Changing a nanobody against an insect acyl-CoA-binding protein homolog

The target was an acyl-CoA-binding protein homolog from Neoptera.

Target sequence: MELVHHDRPAGTDSNDLSADTTDSVLSHAAMSLDQEFEQAAKDVKELASRPCDDELLELYALYKQATVGNCDIPRPGMLDFQGKAKWDHWHSKSELGLSRLDAMRQYVDKVQTLIATIGKKS

Starting nanobody, numbered sequentially along the chain: QVQLQESGGGLVQAGGSLRLSCAASGSSIKVMLAGWYRQAPGKQREFVALSYRTETMYAGSVKGRFTISRDNAKNTVYLQMNSLEPEDTAVYYCNVQGLFGEYWGQGTQVTVSA

Backbone model:
Amino acid sequence: MELVHHDRPAGTDSNDLSADTTDSVLSHAAMSLDQEFEQAAKDVKELASRPCDDELLELYALYKQATVGNCDIPRPGMLDFQGKAKWDHWHSKSELGLSRLDAMRQYVDKVQTLIATIGKKS
Amino acid sequence: QVQLQESGGGLVQAGGSLRLSCAASGSSIKVMLAGWYRQAPGKQREFVALSYRTETMYAGSVKGRFTISRDNAKNTVYLQMNSLEPEDTAVYYCNVQGLFGEYWGQGTQVTVSA
């Protein structure tokens, strides 16, 4: 039921072969996109109020596209409405051809926008 | 939080038509499951129609006579009821399901006289 609290995906670590010789410069300059994405997922749980259903479905869709990739499950029926709404939004991101990295970026940006408009808990 | 207000009920002769409206306030119902249920005296509440985006589902007893539709700009759900029969007499309830709850209207009476 909770869209922003789903389990950590069964993904592979994408950067086992990252360039270790430049790690000190990169770590000093900025957070990686992976780190920004993980922080955004934590921040969304700390919003001062719950976003509307449209915004939650958007966040869900971007999260699934980023962590799993293209929608690869069958569309649920109307008796599983919440699953159907989630599927429709995720499938829409897949139909647009949104890459995993683009989905991560959009998720981070969306959460930052929600923080700016809604605020975080004290 | 969604509040629902039905209207359009009344007394009608068999064979007649009515259009019920369910105006939603508080939040948009565009991405939600909307539906109509009815309860006749002494009977359990029963499913009539459901709408989600472009998809609809109907109880067998009303299929072909009733049409559910939406106007997302007005945040409103409709039930067009044609070829009404005395057995359609009931209180009709609007229902909306979102991600965090189910919402009901207070109902509108439809009475179909022979």

All structures and effects on binding are computed estimates, untested by experiment.

The first variant changed the nanobody with L33→A in CDR1 and L99→N in CDR3. The predicted effect was a large decrease in binding, and no reliable complex emerged. L33 had rested against the target's M78 and F81, and L99 against its L3, D53, L56, L57 and Q82. Shrinking one leucine and making the other polar probably removed hydrophobic contact. The starting design remained the current lead.

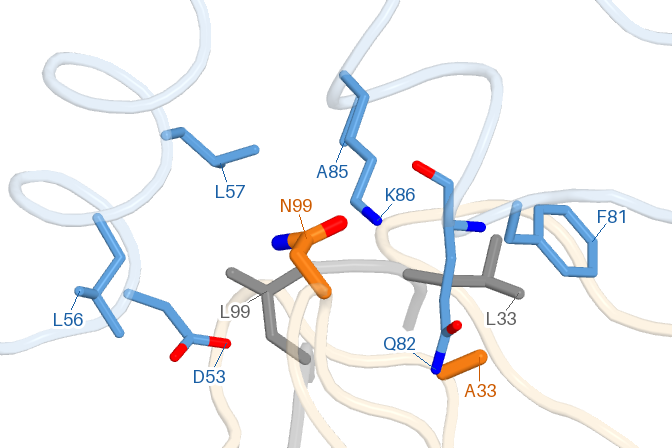
L33→A and L99→N near target L56, L57 and F81, with old side chains gray, new ones orange and target residues blue. Only one of the repeated predictions is pictured each time, with dashes for its possible hydrogen bonds; the text follows the consensus of the predictions, so the two can differ.

The variant with Y52→I in CDR2 and G98→W in CDR3 was a much weaker predicted binder than the current lead, and its placement was uncertain. Y52 had lain against the target's F81, K84 and A85 and hydrogen-bonded to D88, a bond isoleucine's side chain cannot make. G98 had only grazed target D53, F81 and Q82, but tryptophan may not have fitted there.

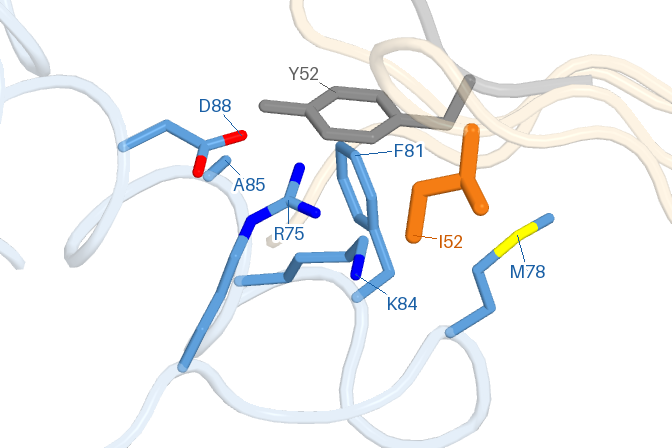
Y52→I, overlaid on the earlier pose, near target F81, A85 and D88.

In the model, E55→L in CDR2 with F100→D in CDR3 appeared to leave the nanobody far worse at binding, without a dependable pose. Leucine could not replace E55's salt bridges to the target's R75 and K84. Aspartate, though opposite in charge to target R50, lacked the ring that F100 had set against R50 and L56.

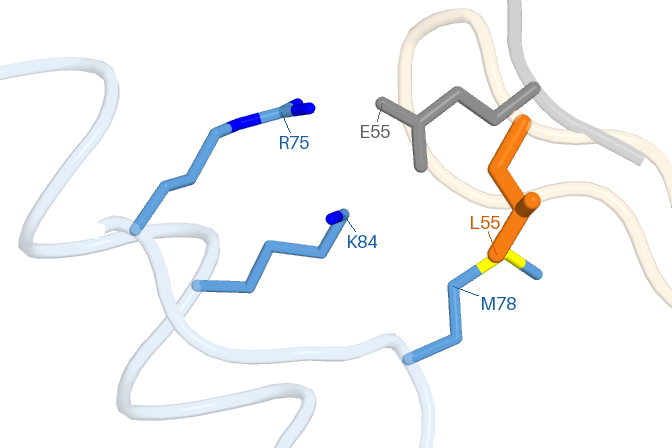
E55→L, overlaid on the earlier pose, near target R75 and K84.

When V31→P and L33→F were put into CDR1, predicted affinity fell. Proline kept valine's contacts with the target's D54 and L57 but lost D53. F33 retained target M78 and F81 and added K84, while F81 gained contact with the nanobody's L50 and lost it with Y52. The larger ring may have rearranged this patch unfavorably, though proline could also have been responsible.

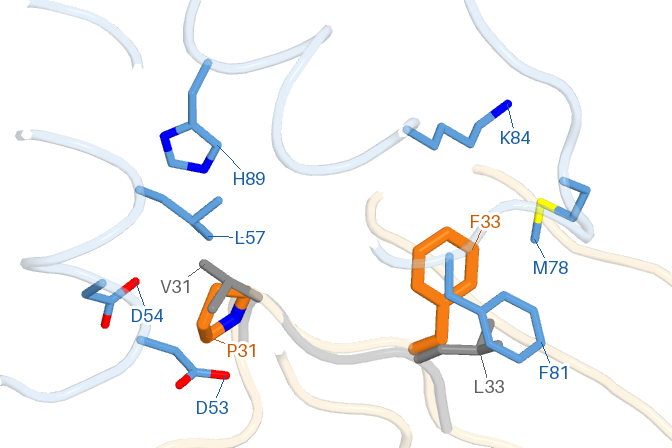
V31→P and L33→F near target D53, D54, L57, M78 and F81.

For M32→F in CDR1 with L99→N, the computed change in binding was a steep decrease, with no trustworthy complex. M32 had only brushed the target's D53 and F81. Both variants carrying N99 had now fared badly, suggesting that the target's L56 and L57 wanted a nonpolar partner, although asparagine was never tried alone.

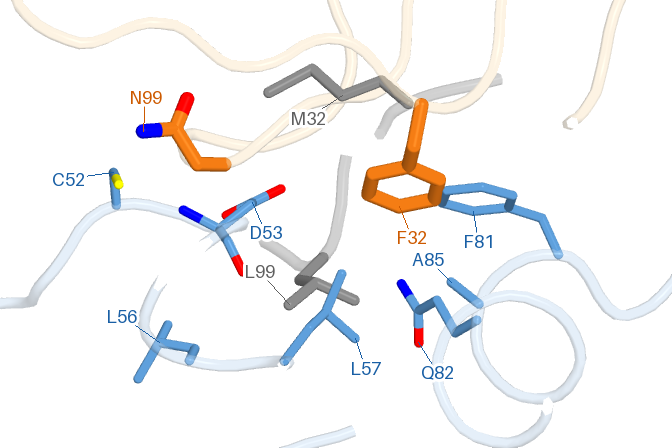
M32→F and L99→N, overlaid on the earlier pose, near target D53, L56, L57 and F81.

Set against the current lead, the variant with L99→M and F100→W was a stronger predicted binder. M99 kept the backbone hydrogen bonds to the target's D53 and Q82 and the packing on L56 and L57, giving up L3 and reaching K86. W100 still lay against target R50 and L56, picked up L3, and hydrogen-bonded to the backbone of P51. Methionine's flexibility and tryptophan's ring NH plausibly improved the fit while preserving nonpolar contact. Both changes were carried into the new lead.

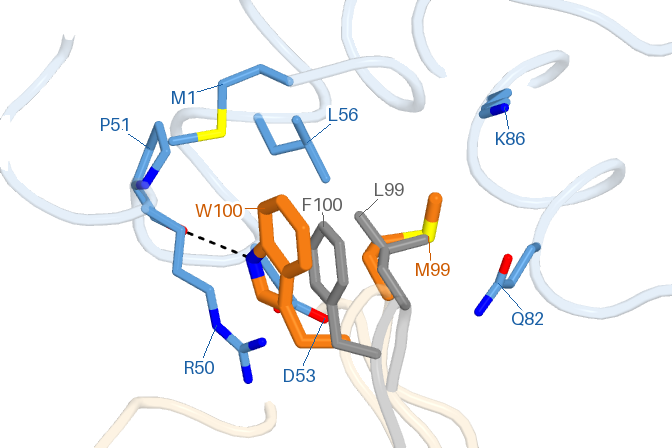
L99→M and F100→W near target R50, P51, D53, L56, Q82 and K86.

Modeling suggested that E55→W with W100→N left the nanobody much worse at binding, and it gave no convincing pose. Tryptophan at 55 had no charge to offer the target's R75 and K84. Asparagine at 100 could still donate a hydrogen bond, but probably could not cover target R50 and L56 as the ring had.

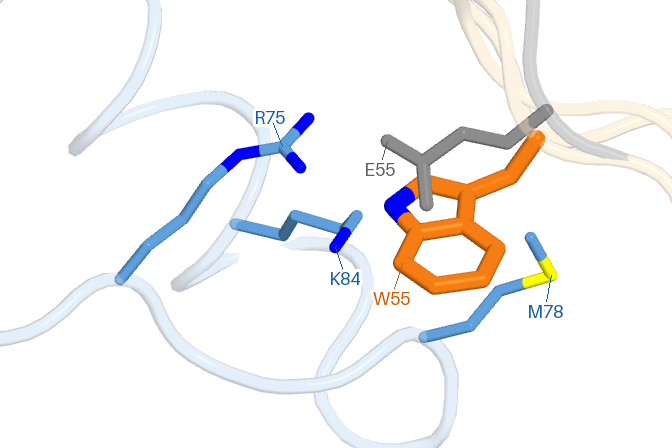
E55→W, overlaid on the earlier pose, near target R75, M78 and K84.

With Y52→N and E55→R in CDR2, expected affinity dropped sharply and the binding position was unresolved. Asparagine was probably too short to both cover the target's F81 and reach D88. Arginine put a positive charge where glutamate had paired with target R75 and K84, likely turning attraction into repulsion.

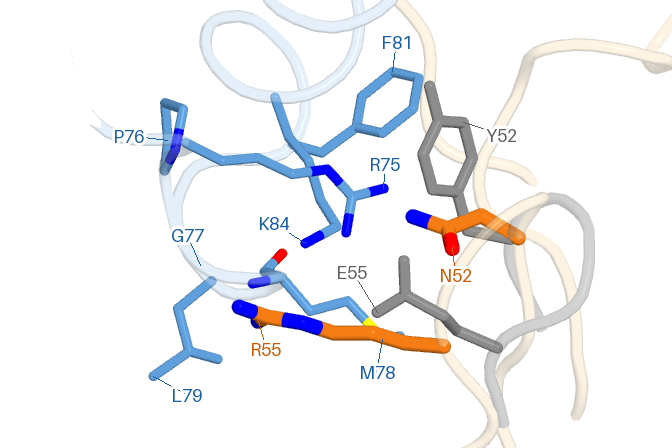
Y52→N and E55→R, overlaid on the earlier pose, near target R75, F81 and K84.

The predicted effect of L50→T and T56→I, both in CDR2, was an increase in binding. L50 had leaned on the target's M78 and T56 had skimmed it, yet neither replacement touched the target consistently. The nanobody's L33 also lost M78, while its R53 gained packing on target D88 and came near the like-charged R75. These contacts did not readily explain the gain. Both changes joined M99 and W100 in the current lead.

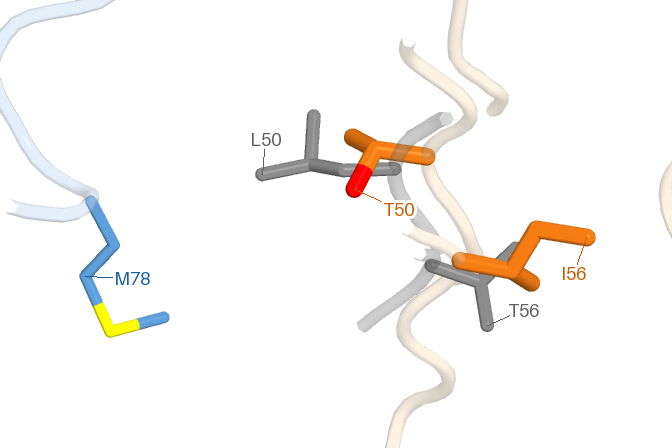
L50→T and T56→I near target M78.

The variant combining M32→Y and E55→D was predicted to bind far more weakly than this lead, and could not be placed reliably. M32 now sat against the target's D53, where tyrosine may have been too bulky. Aspartate kept glutamate's charge but was one carbon shorter, perhaps too short for the salt bridges to target R75 and K84.

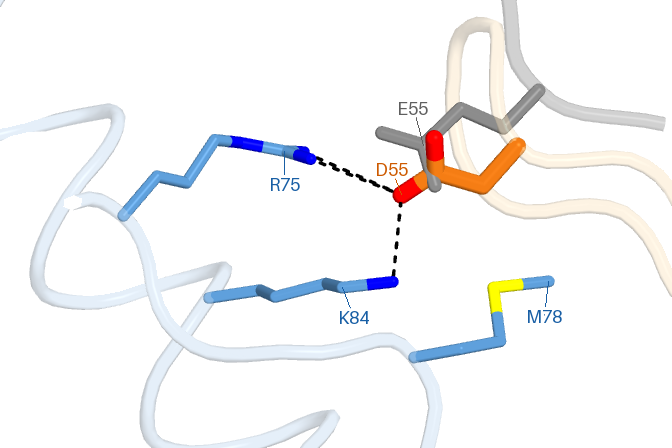
E55→D near target R75, M78 and K84.

In the model, the CDR3 changes W100→I and Y103→F appeared to weaken binding greatly, leaving no credible complex. Y103 had made only glancing contact with the target's R50, so position 100 was the likelier cause. Isoleucine was hydrophobic, but lacked both a flat face for target R50 and L56 and a donor for the P51 backbone.

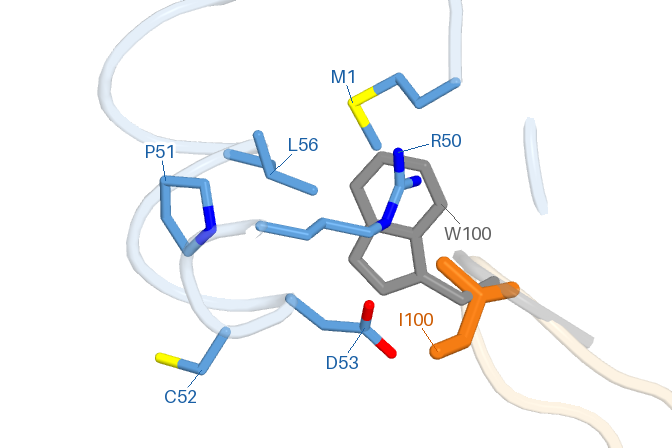
W100→I near target R50, P51 and L56.

When L33→F and W100→R were introduced, computed affinity fell steeply. F33 touched the target's F81, as leucine had. R100 still met target R50, but now set one positive charge beside another and lost the L56 contact and the P51 hydrogen bond. The nanobody's M99 lost L56 too, and its R53 no longer lay near target R75. Repulsion and the uncovering of L56 offered a plausible explanation.

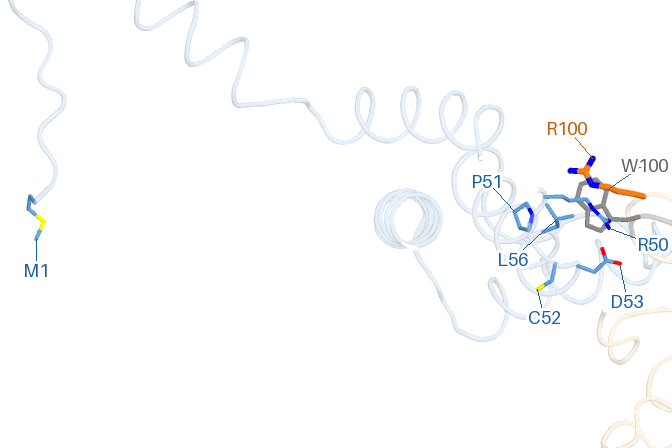
W100→R near target R50, P51 and L56.

For Y52→R with Y103→L, the prediction was a large decrease in binding, with the pose in doubt. Y52 had bridged the target's F81, A85 and D88. Arginine might have paired with D88, but it lacked the aromatic ring and brought positive charge toward target K84. The loss of the peripheral Y103 could not be judged separately.

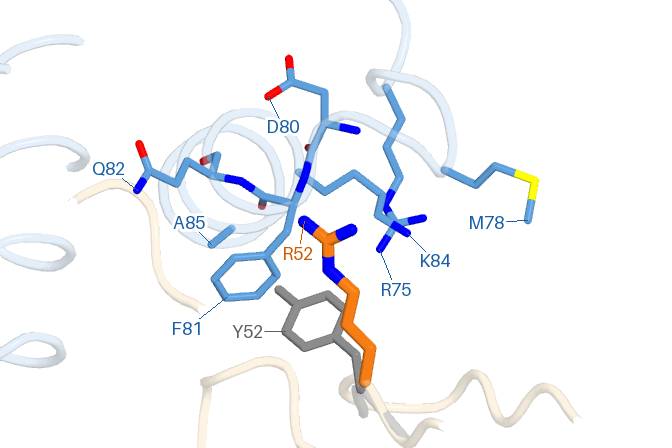
Y52→R, overlaid on the earlier pose, near target F81, K84 and A85.

Compared with the current lead, the variant carrying V31→I and, in CDR3, Q97→M was a much poorer predicted binder with no settled pose. V31 had nestled against the target's D53, D54 and L57, and Q97 against F81. Both replacements could in principle preserve such packing, so the contacts left the size of the loss unexplained.

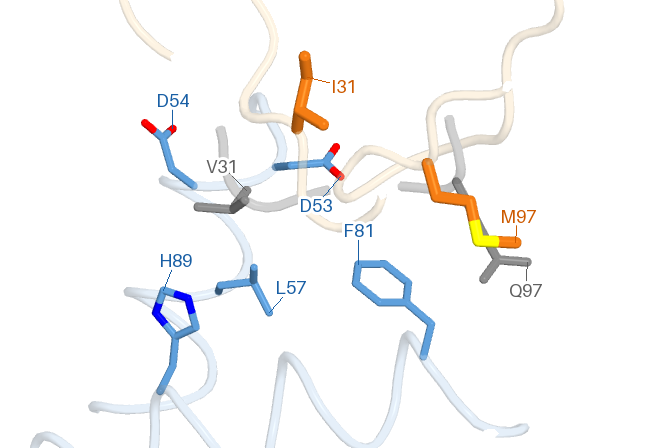
V31→I and Q97→M, overlaid on the earlier pose, near target D53, D54, L57 and F81.

Pairing V31→I with G98→T appeared to leave the modeled nanobody far worse at binding, again without a reliable complex. G98 now made a backbone hydrogen bond to the target's Q82, and branched threonine may have distorted that stretch of loop. The recurrence of I31 also hinted at limited room beside target L57.

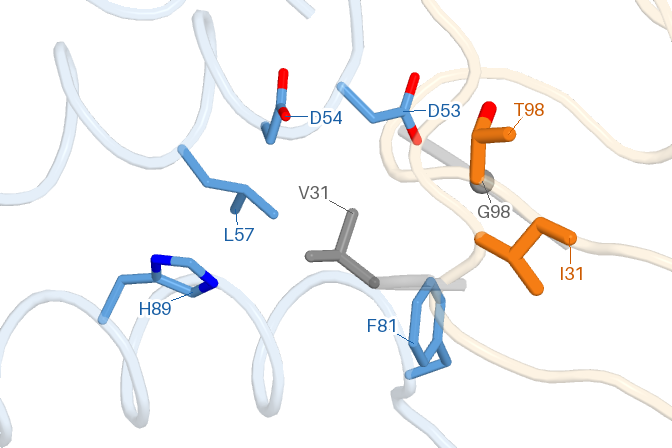
V31→I and G98→T, overlaid on the earlier pose, near target D53, L57 and F81.

When R53→E in CDR2 and G98→D were put in, predicted affinity fell heavily and the pose was uncertain. Glutamate removed the like-charge pairing with the target's R75, but also replaced a salt bridge to D88 with probable repulsion. Aspartate at 98 added bulk and negative charge near target D53.

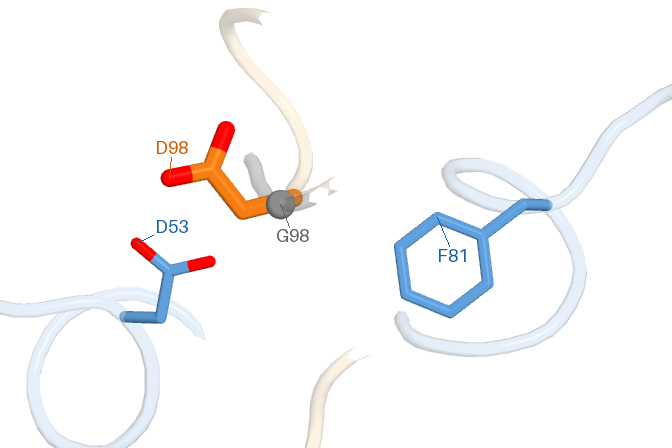
G98→D, overlaid on the earlier pose, near target D53 and F81.

The best design overall carried L50→T, T56→I, L99→M and F100→W. It was predicted to bind far better than the starting nanobody, with moderate confidence in its interface.

Final sequence: QVQLQESGGGLVQAGGSLRLSCAASGSSIKVMLAGWYRQAPGKQREFVATSYRTEIMYAGSVKGRFTISRDNAKNTVYLQMNSLEPEDTAVYYCNVQGMWGEYWGQGTQVTVSA

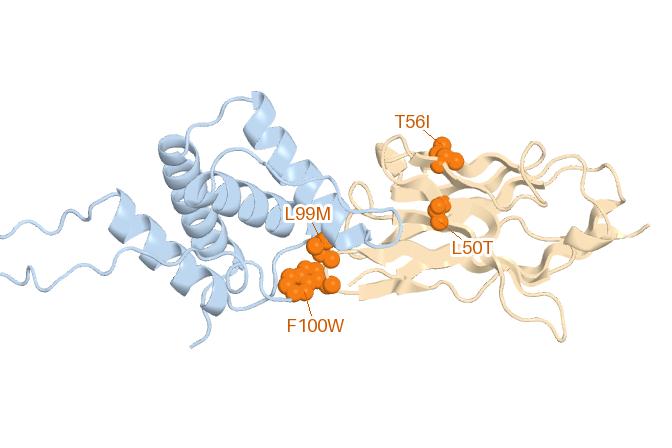
The final complex, with the target pale blue, the nanobody pale orange and the changed side chains as orange spheres.

Because changes always came in pairs, preferences at single positions remain inferences. The predictions favored a CDR3 that covered the target's L56 and L57, with a flexible nonpolar residue at nanobody position 99 and a large aromatic at 100, best of all tryptophan, which lay against target R50 and bonded to the P51 backbone. Glycine at 98 preserved a close backbone approach to target Q82. In CDR2, they favored tyrosine at 52 for target F81 and D88, arginine at 53 for D88, and glutamate at 55 for R75 and K84. In CDR1, they favored keeping V31, M32 and L33 against target D53, L57 and F81.

The changes to avoid, by these predictions, were asparagine at 99, nonaromatic residues at 100, any side chain at 98, extra bulk at 31 to 33, loss of the tyrosine at 52, and altered charge or reach at 53 and 55. Positions 50 and 56, which ended up without lasting target contacts, had room for change.